Interviewer: What chemical problem does this site pose?

Designer: It is greasy and polar at once. The target is a PPOX class F420-dependent oxidoreductase from an Anaerolineae bacterium, possibly just one domain of it. One of its helices offers Phe106, Phe107, Val109, Leu110 and Leu113, which want to be buried against other nonpolar groups. Around them sit Gln103, Arg112, Gln114, Lys14 and Lys51, which lose out if water is stripped away and nothing replaces it. A binder has to cover the first group while satisfying the second.

Interviewer: Here are the two chains, each numbered along its own sequence.
Target: MHTNSALQQFVNQKYLNLETYRRNGNGVRTPVWFVERDGKLYVRTGANSGKAKRIRNFPQVQVAPCKAQGEVIGQWMKGTARRVDKPVADTINRLFSQKYGLQKTFFDVLGRLQKFETATYEIILEEAPGESGQSKAE
Starting binder: NEEEELIDELIEQSENIAPEVPELGLSPEQQEEFKQLISQAKEAYADGKPSEEVRSLFRKIFEILSDVIF

Computed backbone of the complex, before any changes:
Amino acid sequence: MHTNSALQQFVNQKYLNLETYRRNGNGVRTPVWFVERDGKLYVRTGANSGKAKRIRNFPQVQVAPCKAQGEVIGQWMKGTARRVDKPVADTINRLFSQKYGLQKTFFDVLGRLQKFETATYEIILEEAPGESGQSKAE
Amino acid sequence: NEEEELIDELIEQSENIAPEVPELGLSPEQQEEFKQLISQAKEAYADGKPSEEVRSLFRKIFEILSDVIF
């Protein structure tokens, strides 16, 4: 696993707060489930949700670890969100199943009954200036 | 049909989700509503109510969960 200090605060966390932006620049904060893989964070949302529309219009986001109700318990980090293709989404979906277990299983069957379409986003965090220029040897 | 299969699956999975309810991030009021809706859906299913009625109850359950997951 690539060690990235920006990712450390997301270890052993159940939720992140995702801030996406309207065209006028106003941020909208929503707690969501997430997984980490290979130095990237991944979130899922409804394909036609406000989050999905905002990311399509403006892919820069911010994230912080949070409680289920949204109380932030770490530092906000800037990132860029990008919708992944189906093979990647399927792989990430298995990681969501591993992390969230029976809760995800129940929700997935509910979503199929409701014909709920999801989109999966990878979020690449910006490196802190010191991390890019700080080797452990300096 | 597909709807009936999904409803059958949800009825089966409702037993598995019951001990997980405190872990879903729901308020106490939402947890109680969730449990009541599950109970109503199981009762309607067992009573042979139209699938539309059972689906409507699971739609309400979906709305509760989507508030805290997505």
């Amino acid at each position: 696993m690539h060690t990235n200090s920006a990712l450390q605060q997301f270890v052993n966390q159940k939720y992140l707060n995702l801030e996406t932006y309207r065209r006028n620049g106003n941020g909208v904060r929503t707690p969501v489930w997430f997984v980490e893989r290979d130095g990237k964070l991944y979130v899922r949302t409804g394909a036609n949700s406000g989050k999905a529309k905002r990311i399509r219009n403006f892919p820069q986001v911010q994230v912080a670890p949070c409680k289920a109700q949204g109380e932030v318990i770490g530092q906000w980090m800037k990132g860029t969100a990008r919708r992944v293709d189906k093979p990647v989404a399927d792989t990430i979906n298995r990681l969501f199943s591993q992390k969230y277990g029976l809760q995800k299983t129940f929700f997935d069957v509910l979503g199929r009954l409701q014909k709920f379409e999801t989109a999966t986003y990878e979020i690449i965090l910006e490196e802190a200036p010191g991390e890019s220029g700080q080797s452990k040897a300096e | 049909n597909e709807e009936e299969e999904l409803i059958d699956e949800l009825i089966e999975q409702s037993e598995n989700i019951a001990p997980e309810v405190p872990e879903l991030g729901l308020s106490p009021e939402q947890q109680e509503e969730f449990k009541q809706l599950i109970s109503q859906a199981k009762e309607a299913y067992a009573d042979g109510k139209p699938s539309e009625e059972v689906r409507s109850l699971f739609r309400k359950i979906f709305e509760i969960l989507s508030d805290v997951i997505f």

Designer: The binder is a 70-residue, three-helix miniprotein. Helix 1 and helix 3 supply most of the nonpolar contacts, and the loop after helix 1 reaches polar target residues. Nobody has measured binding here: both the structures and the effects we discuss come from a structure prediction model.

Interviewer: Quick sanity check on E3L/L6P/Q13R, all in helix 1: gain, loss, or wash?

Designer: Loss, and a large one, by prediction. Leu6 touches the target's Val109, Arg112 and Leu113, Gln13 touches Thr105, and Glu3 only grazes Leu113. In the mutant, the model finds no placement it trusts, so there are no new contacts to interpret. Proline fits poorly inside a helix, which may contribute, but the three mutations can't be separated here. The starting design remains the best design so far.

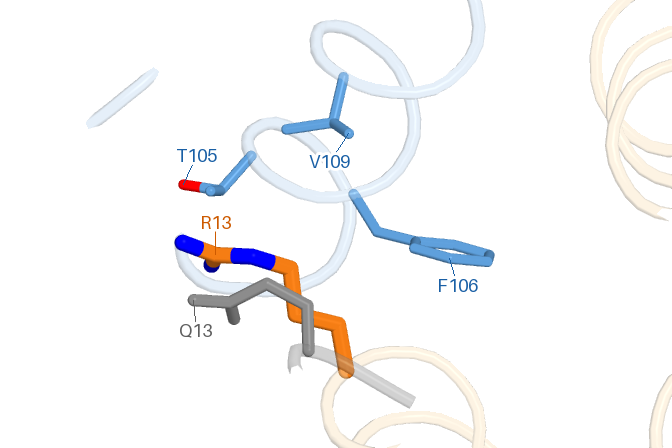
Close-up of Q13R near target residues Thr105, Phe106 and Val109, with the old side chain in gray, the new one in orange and the target in blue. Dashes in these pictures mark polar contacts in a single prediction; the discussion ignores those that don't recur across predictions.

Interviewer: Would you expect I7W/E23A/R55V to help this binder engage the target?

Designer: No, the prediction is that it hinders engagement. Trp7 in helix 1 still meets the target's Leu113, as Ile7 did. In the loop, residue 23 keeps its backbone hydrogen bond to Lys14 and adds one to Gln103. Helix 3 loses ground: Val55 no longer reaches Leu113, Phe58 loses that residue too, and Arg59 loses Gln114. Valine is shorter than arginine, which may explain the lost contact at 55, but the overall loss belongs to the set. The best design so far is unchanged.

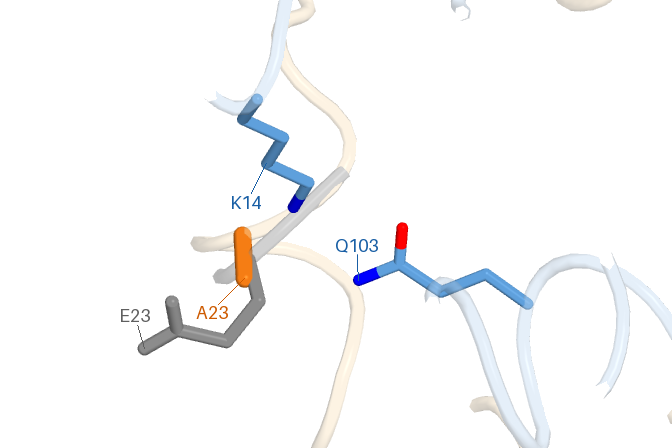
Close-up of E23A with target residues Lys14 and Gln103.

Interviewer: Now the loop after helix 1. Does L24R weaken binding?

Designer: Yes, it is predicted to. Leu24 rests against the target's Gln103, whereas Arg24 turns to Tyr15, Pro31 and Val32. Meanwhile Ile17 and Glu20 lose their contacts with Gln103, including Glu20's hydrogen bond, and Ile61 loses Phe106. A likely reason is that a long, charged side chain gains little from a largely nonpolar patch. Leu24 stays.

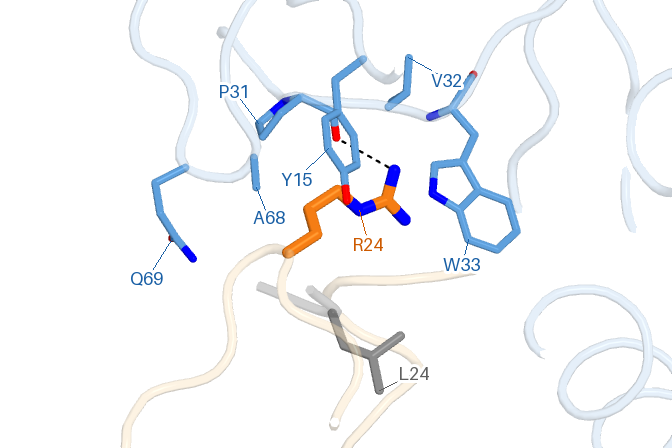
Close-up of L24R with target residues Tyr15, Pro31, Val32, Trp33, Ala68 and Gln69, the old binder laid onto the new pose.

Interviewer: Does the Q13L/N16E/L24M variant lose affinity for the target?

Designer: No, it is predicted to gain affinity. Gln13 touches only Thr105, while Leu13 also reaches Phe106 and Val109. Glu16 merely grazes Leu102, which Asn16 had contacted more fully, and Met24 keeps Gln103. Elsewhere, Gln30 picks up a hydrogen bond to Gln69, and Ile38 loses Phe106. Swapping a polar side chain for a nonpolar one beside Phe106 and Val109 probably helps, though the gain belongs to all three mutations together. This mutant becomes the best design so far, and all three carry forward.

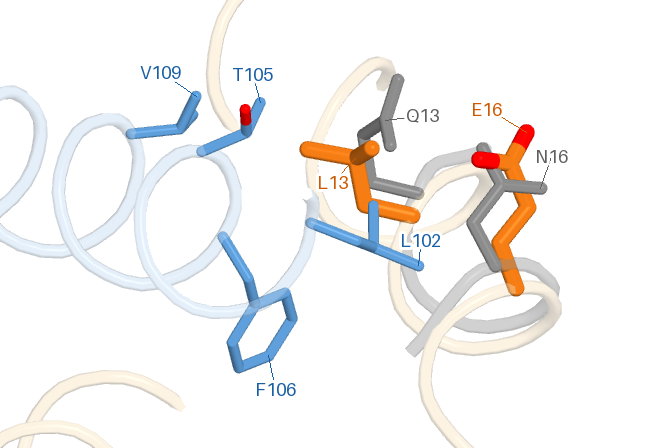
Close-up of Q13L and N16E with target residues Leu102, Thr105, Phe106 and Val109.

Interviewer: Weaker or stronger: the binder with L13M/S14A/R59E?

Designer: Weaker, by prediction. Met13 keeps all of Leu13's contacts and adds Leu102. Ser14 had only a marginal touch on Phe106, which Ala14 gives up, and Glu59 in helix 3 still meets Gln114. The losses lie elsewhere: Leu10 from Leu113, Ser66 from Phe107, and Gln30's hydrogen bond to Gln69. The contacts at the mutated positions don't explain the result, and no single mutation can be blamed. Leu13, Ser14 and Arg59 stay.

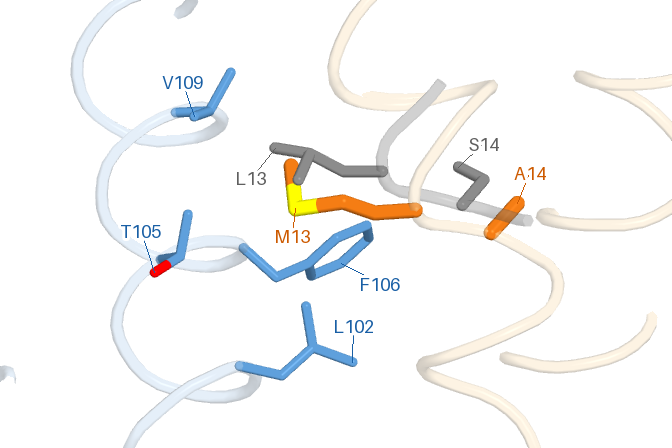
Close-up of L13M and S14A with target residues Leu102, Thr105, Phe106 and Val109.

Interviewer: Quick sanity check on L10F/I17S/G25S: gain, loss, or wash?

Designer: Loss, predicted to be large. Leu10 sits amid Phe106, Val109, Leu110 and Leu113; Ile17 covers Leu102, Gln103 and Phe106; and Gly25 makes a backbone hydrogen bond to Gln69. The mutant has no pose the model trusts, so how the replacements would sit is unknown. Serine is smaller and more polar than isoleucine, a plausible handicap beside Phe106, but the mutations are not separated. None is kept.

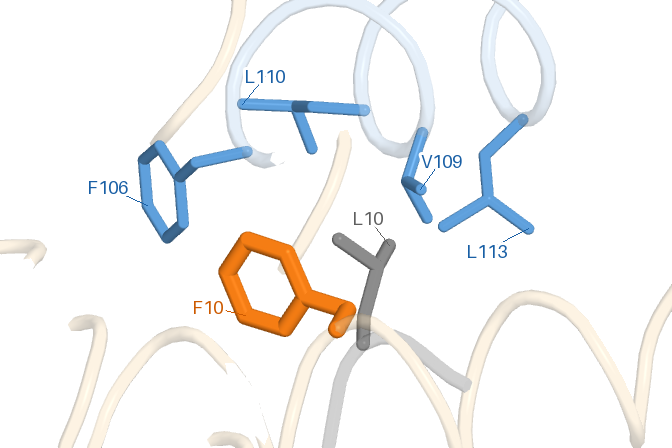
Close-up of L10F with target residues Phe106, Val109, Leu110 and Leu113.

Interviewer: Would you expect S14P, in the middle of helix 1, to help this binder engage the target?

Designer: No, it should hinder engagement badly, according to the model. Ser14 hardly meets the target, so little is lost at the position itself. The damage appears around it: Leu13 loses Val109, Glu20 loses its contact with Leu102, and Gly25 loses its hydrogen bond to Gln69. Proline tends to disrupt a helix from within, the likely cause here. Ser14 stays.

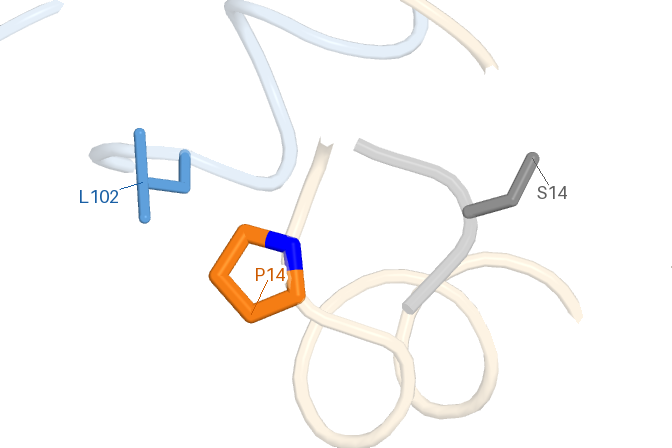
Close-up of S14P with target residue Leu102, the old binder laid onto the new pose.

Interviewer: Does F34Y/F62N/I69V weaken binding?

Designer: Yes, in the prediction it does. Phe62 in helix 3 covers Phe107, Leu110, Gly111, Gln114 and Phe116; Asn62 keeps only Leu110 and Gln114. Tyr34 in helix 2 has just a faint touch on Phe106, and Val69 loses both Phe107 and the backbone hydrogen bond to Trp33. Asparagine is smaller and more polar than phenylalanine, so it probably covers this nonpolar surface poorly, but the shares of the three can't be told apart. The best design so far keeps its originals.

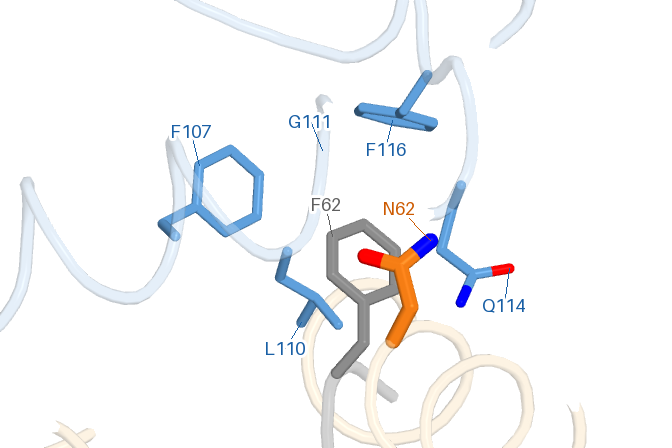
Close-up of F62N with target residues Phe107, Leu110, Gly111, Gln114 and Phe116.

Interviewer: Does the L6P variant, with that mutation alone, lose affinity for the target?

Designer: Yes, affinity is predicted to drop. Leu6 touches Val109, Arg112 and Leu113, and Pro6 keeps only Leu113. Glu3 and Glu9 gain salt bridges to the target's Lys115 and Arg112, yet these don't rescue the mutant. The smaller nonpolar contact is a plausible reason. Leu6 stays.

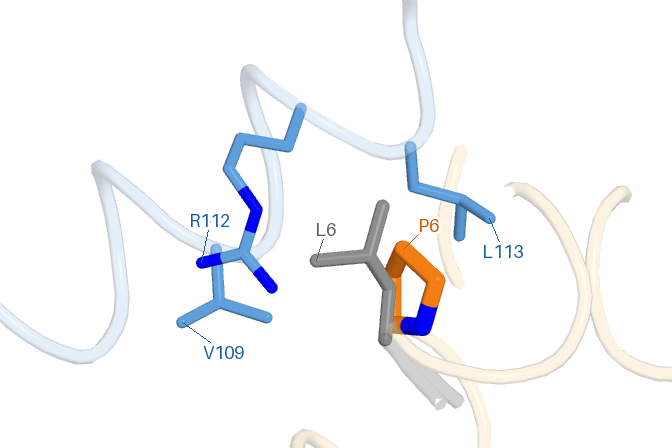
Close-up of L6P with target residues Val109, Arg112 and Leu113.

Interviewer: Weaker or stronger: the binder with I61F, in helix 3?

Designer: Weaker, the model predicts. Phe61 touches the same Phe106 and Leu110 as Ile61. What disappears is polar: the backbone hydrogen bonds from Glu23 to Lys14 and from Gly25 to Gln69, plus Gln30's hydrogen bond to Gln69. Perhaps the bulkier ring shifts the binder slightly, but that is only an inference. Ile61 stays.

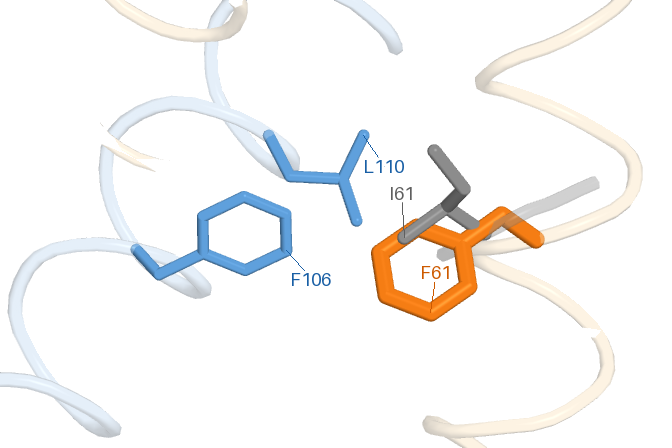
Close-up of I61F with target residues Phe106 and Leu110.

Interviewer: Quick sanity check on E23K: gain, loss, or wash?

Designer: Wash, as far as the model can tell. Residue 23 bonds to Lys14 through its backbone, and that survives the change, with a second backbone hydrogen bond to Gln103. The side chain has no listed contact in either version, which probably explains why reversing its charge matters little. With no clear gain, Glu23 stays.

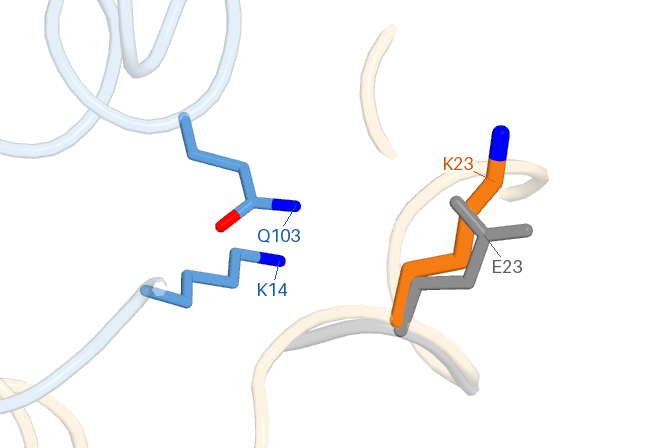
Close-up of E23K with target residues Lys14 and Gln103.

Interviewer: Would you expect E3L/L6W/I17N, all in helix 1, to help this binder engage the target?

Designer: No, it is expected to hinder engagement. Trp6 holds the same three residues as Leu6, namely Val109, Arg112 and Leu113, and Leu3 grazes Leu113 just as Glu3 does. Asn17, however, has no steady contact, where Ile17 covered Leu102, Gln103 and Phe106. Glu20 also loses Leu102 and its hydrogen bond to Gln103. A polar side chain in place of isoleucine is a likely contributor, though not an isolated one. The best design so far stands.

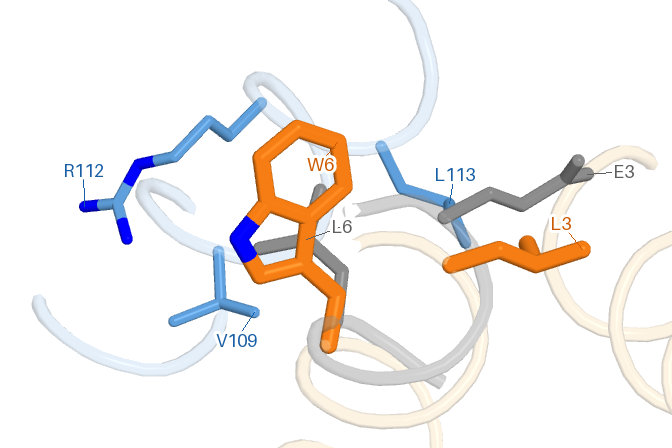
Close-up of L6W and E3L with target residues Val109, Arg112 and Leu113.

Interviewer: Back to the loop. Does G25V weaken binding?

Designer: Yes, and the predicted drop is large. Gly25 gives a backbone hydrogen bond to Gln69; Val25 loses it and leans on Pro31 and Ala68 instead. Ile17 and Glu20 also let go of Gln103. Glycine has no side chain, so the likely problem is that the added bulk doesn't fit here. Gly25 stays.

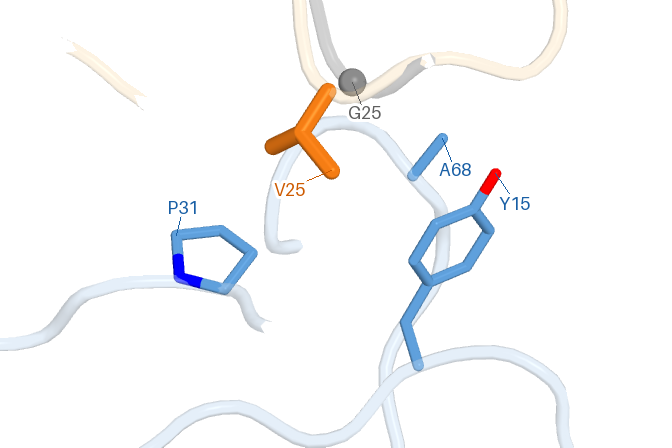
Close-up of G25V with target residues Tyr15, Pro31 and Ala68, the old binder laid onto the new pose.

Interviewer: Does the G25W variant lose affinity for the target?

Designer: Yes, affinity is predicted to fall. Trp25 finds plenty to touch: Tyr15, Pro31 and Val32, plus a side-chain hydrogen bond to the backbone of Pro31. In exchange, the bond to Gln69 goes, as do Glu23's bond to Lys14 and Glu20's to Gln103. Added size is again the likely trouble, since new contacts don't make up for the old ones. Gly25 stays.

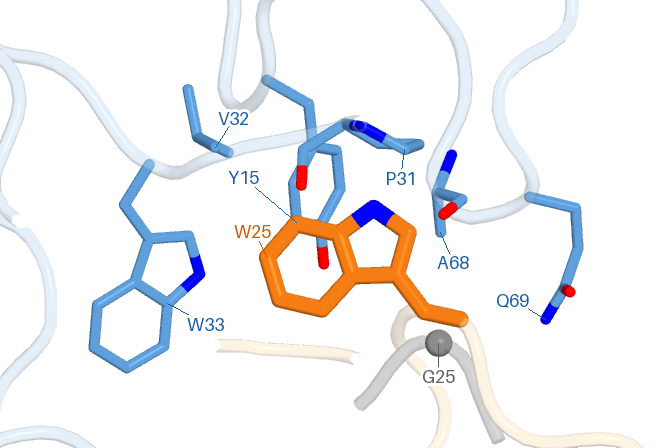
Close-up of G25W with target residues Tyr15, Pro31, Val32, Trp33, Ala68 and Gln69, the old binder laid onto the new pose.

Interviewer: Weaker or stronger: the binder with E20Q, near the end of helix 1?

Designer: Neither, by prediction. Gln20 keeps both the contact with Leu102 and the hydrogen bond to Gln103. Glutamine is about the size of glutamate and also polar, so the negative charge seems to add little here. Glu20 stays.

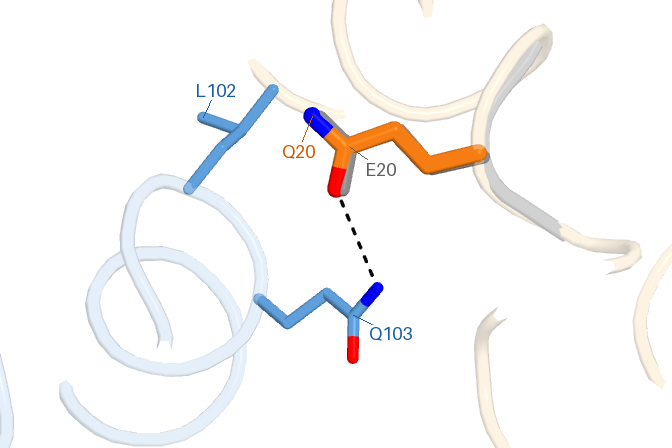
Close-up of E20Q with target residues Leu102 and Gln103.

Interviewer: Quick sanity check on F70A, at the very end of the chain: gain, loss, or wash?

Designer: Gain, in the model's estimate. Phe70 touches Arg44, Thr45, Phe107 and Phe116, with a backbone hydrogen bond to Lys51. Ala70 keeps that bond, adds a backbone one to Thr45, and touches only Phe107. Leu6 loses Val109 as well. Fewer side-chain contacts don't explain an improvement; the extra hydrogen bond may help, but that is tentative. F70A is carried forward, giving a new best design so far.

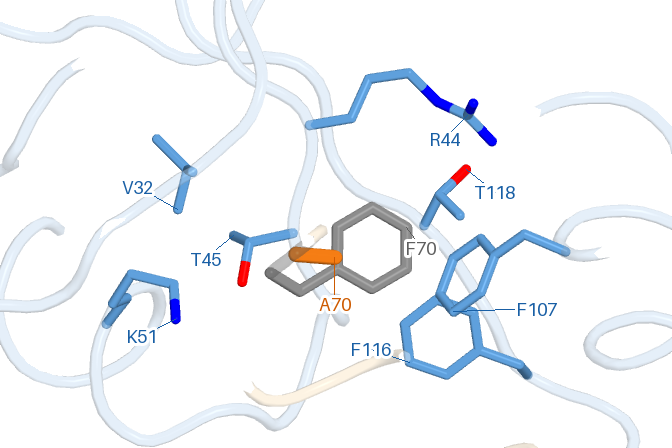
Close-up of F70A with target residues Val32, Arg44, Thr45, Lys51, Phe107, Phe116 and Thr118.

Interviewer: Would you expect S27T, in the loop before helix 2, to help this binder engage the target?

Designer: No, engagement seems unaffected in the prediction. Ser27 only brushes Gln69, while Thr27 makes a fuller contact. Both side chains are small and polar, so a small difference is unsurprising. Ser27 stays.

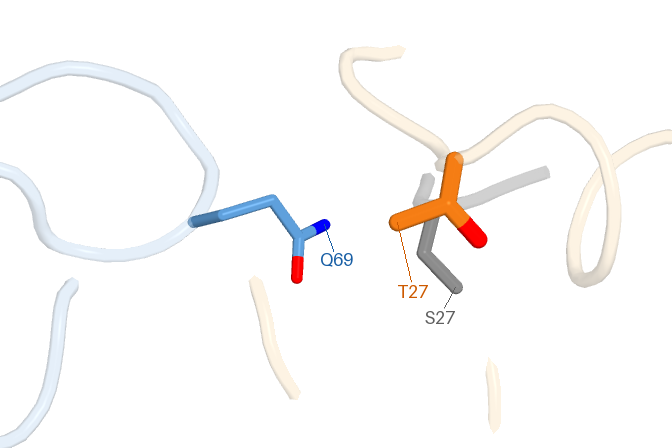
Close-up of S27T with target residue Gln69.

Interviewer: Which design is the best overall, then?

Designer: The one carrying Q13L/N16E/L24M and F70A, predicted to be far better than the start.
Final binder: NEEEELIDELIELSEEIAPEVPEMGLSPEQQEEFKQLISQAKEAYADGKPSEEVRSLFRKIFEILSDVIA

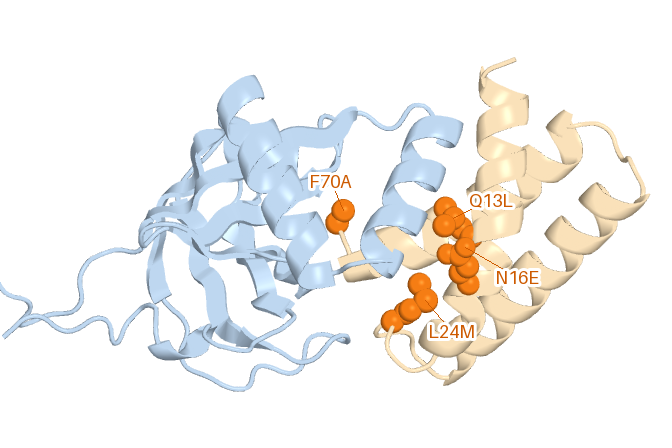
The whole final complex, with the target in pale blue, the binder in pale orange and the side chains that differ from the start as orange spheres.

Interviewer: So what does this target want from a binder?

Designer: The predictions favor a nonpolar face on helix 1 against Phe106, Val109 and Leu113. Leu6, Leu10, Leu13 and Ile17 carry it. L6P is unfavorable even alone; polar replacements at 17 appear only in losing combinations, and leucine at 13 only in a winning one, so those two lessons are less certain. Helix 3 adds Phe58, Ile61, Phe62 and Leu65 around Phe106, Phe107 and Leu110. Phenylalanine is no substitute for Ile61, and the evidence for Phe62 comes from a combined mutant.

The loop wants glycine at 25, since both valine and tryptophan lose there on their own. At 24, a nonpolar leucine or methionine looks safer than arginine. A polar residue at 20 should keep the bond to Gln103, with or without charge, while 23 and 27 tolerate the changes seen here. At 70, alanine is favored over phenylalanine. Avoid proline within helix 1, and don't judge a mutation by new contacts alone: Trp25 gains several and is still predicted to bind less well.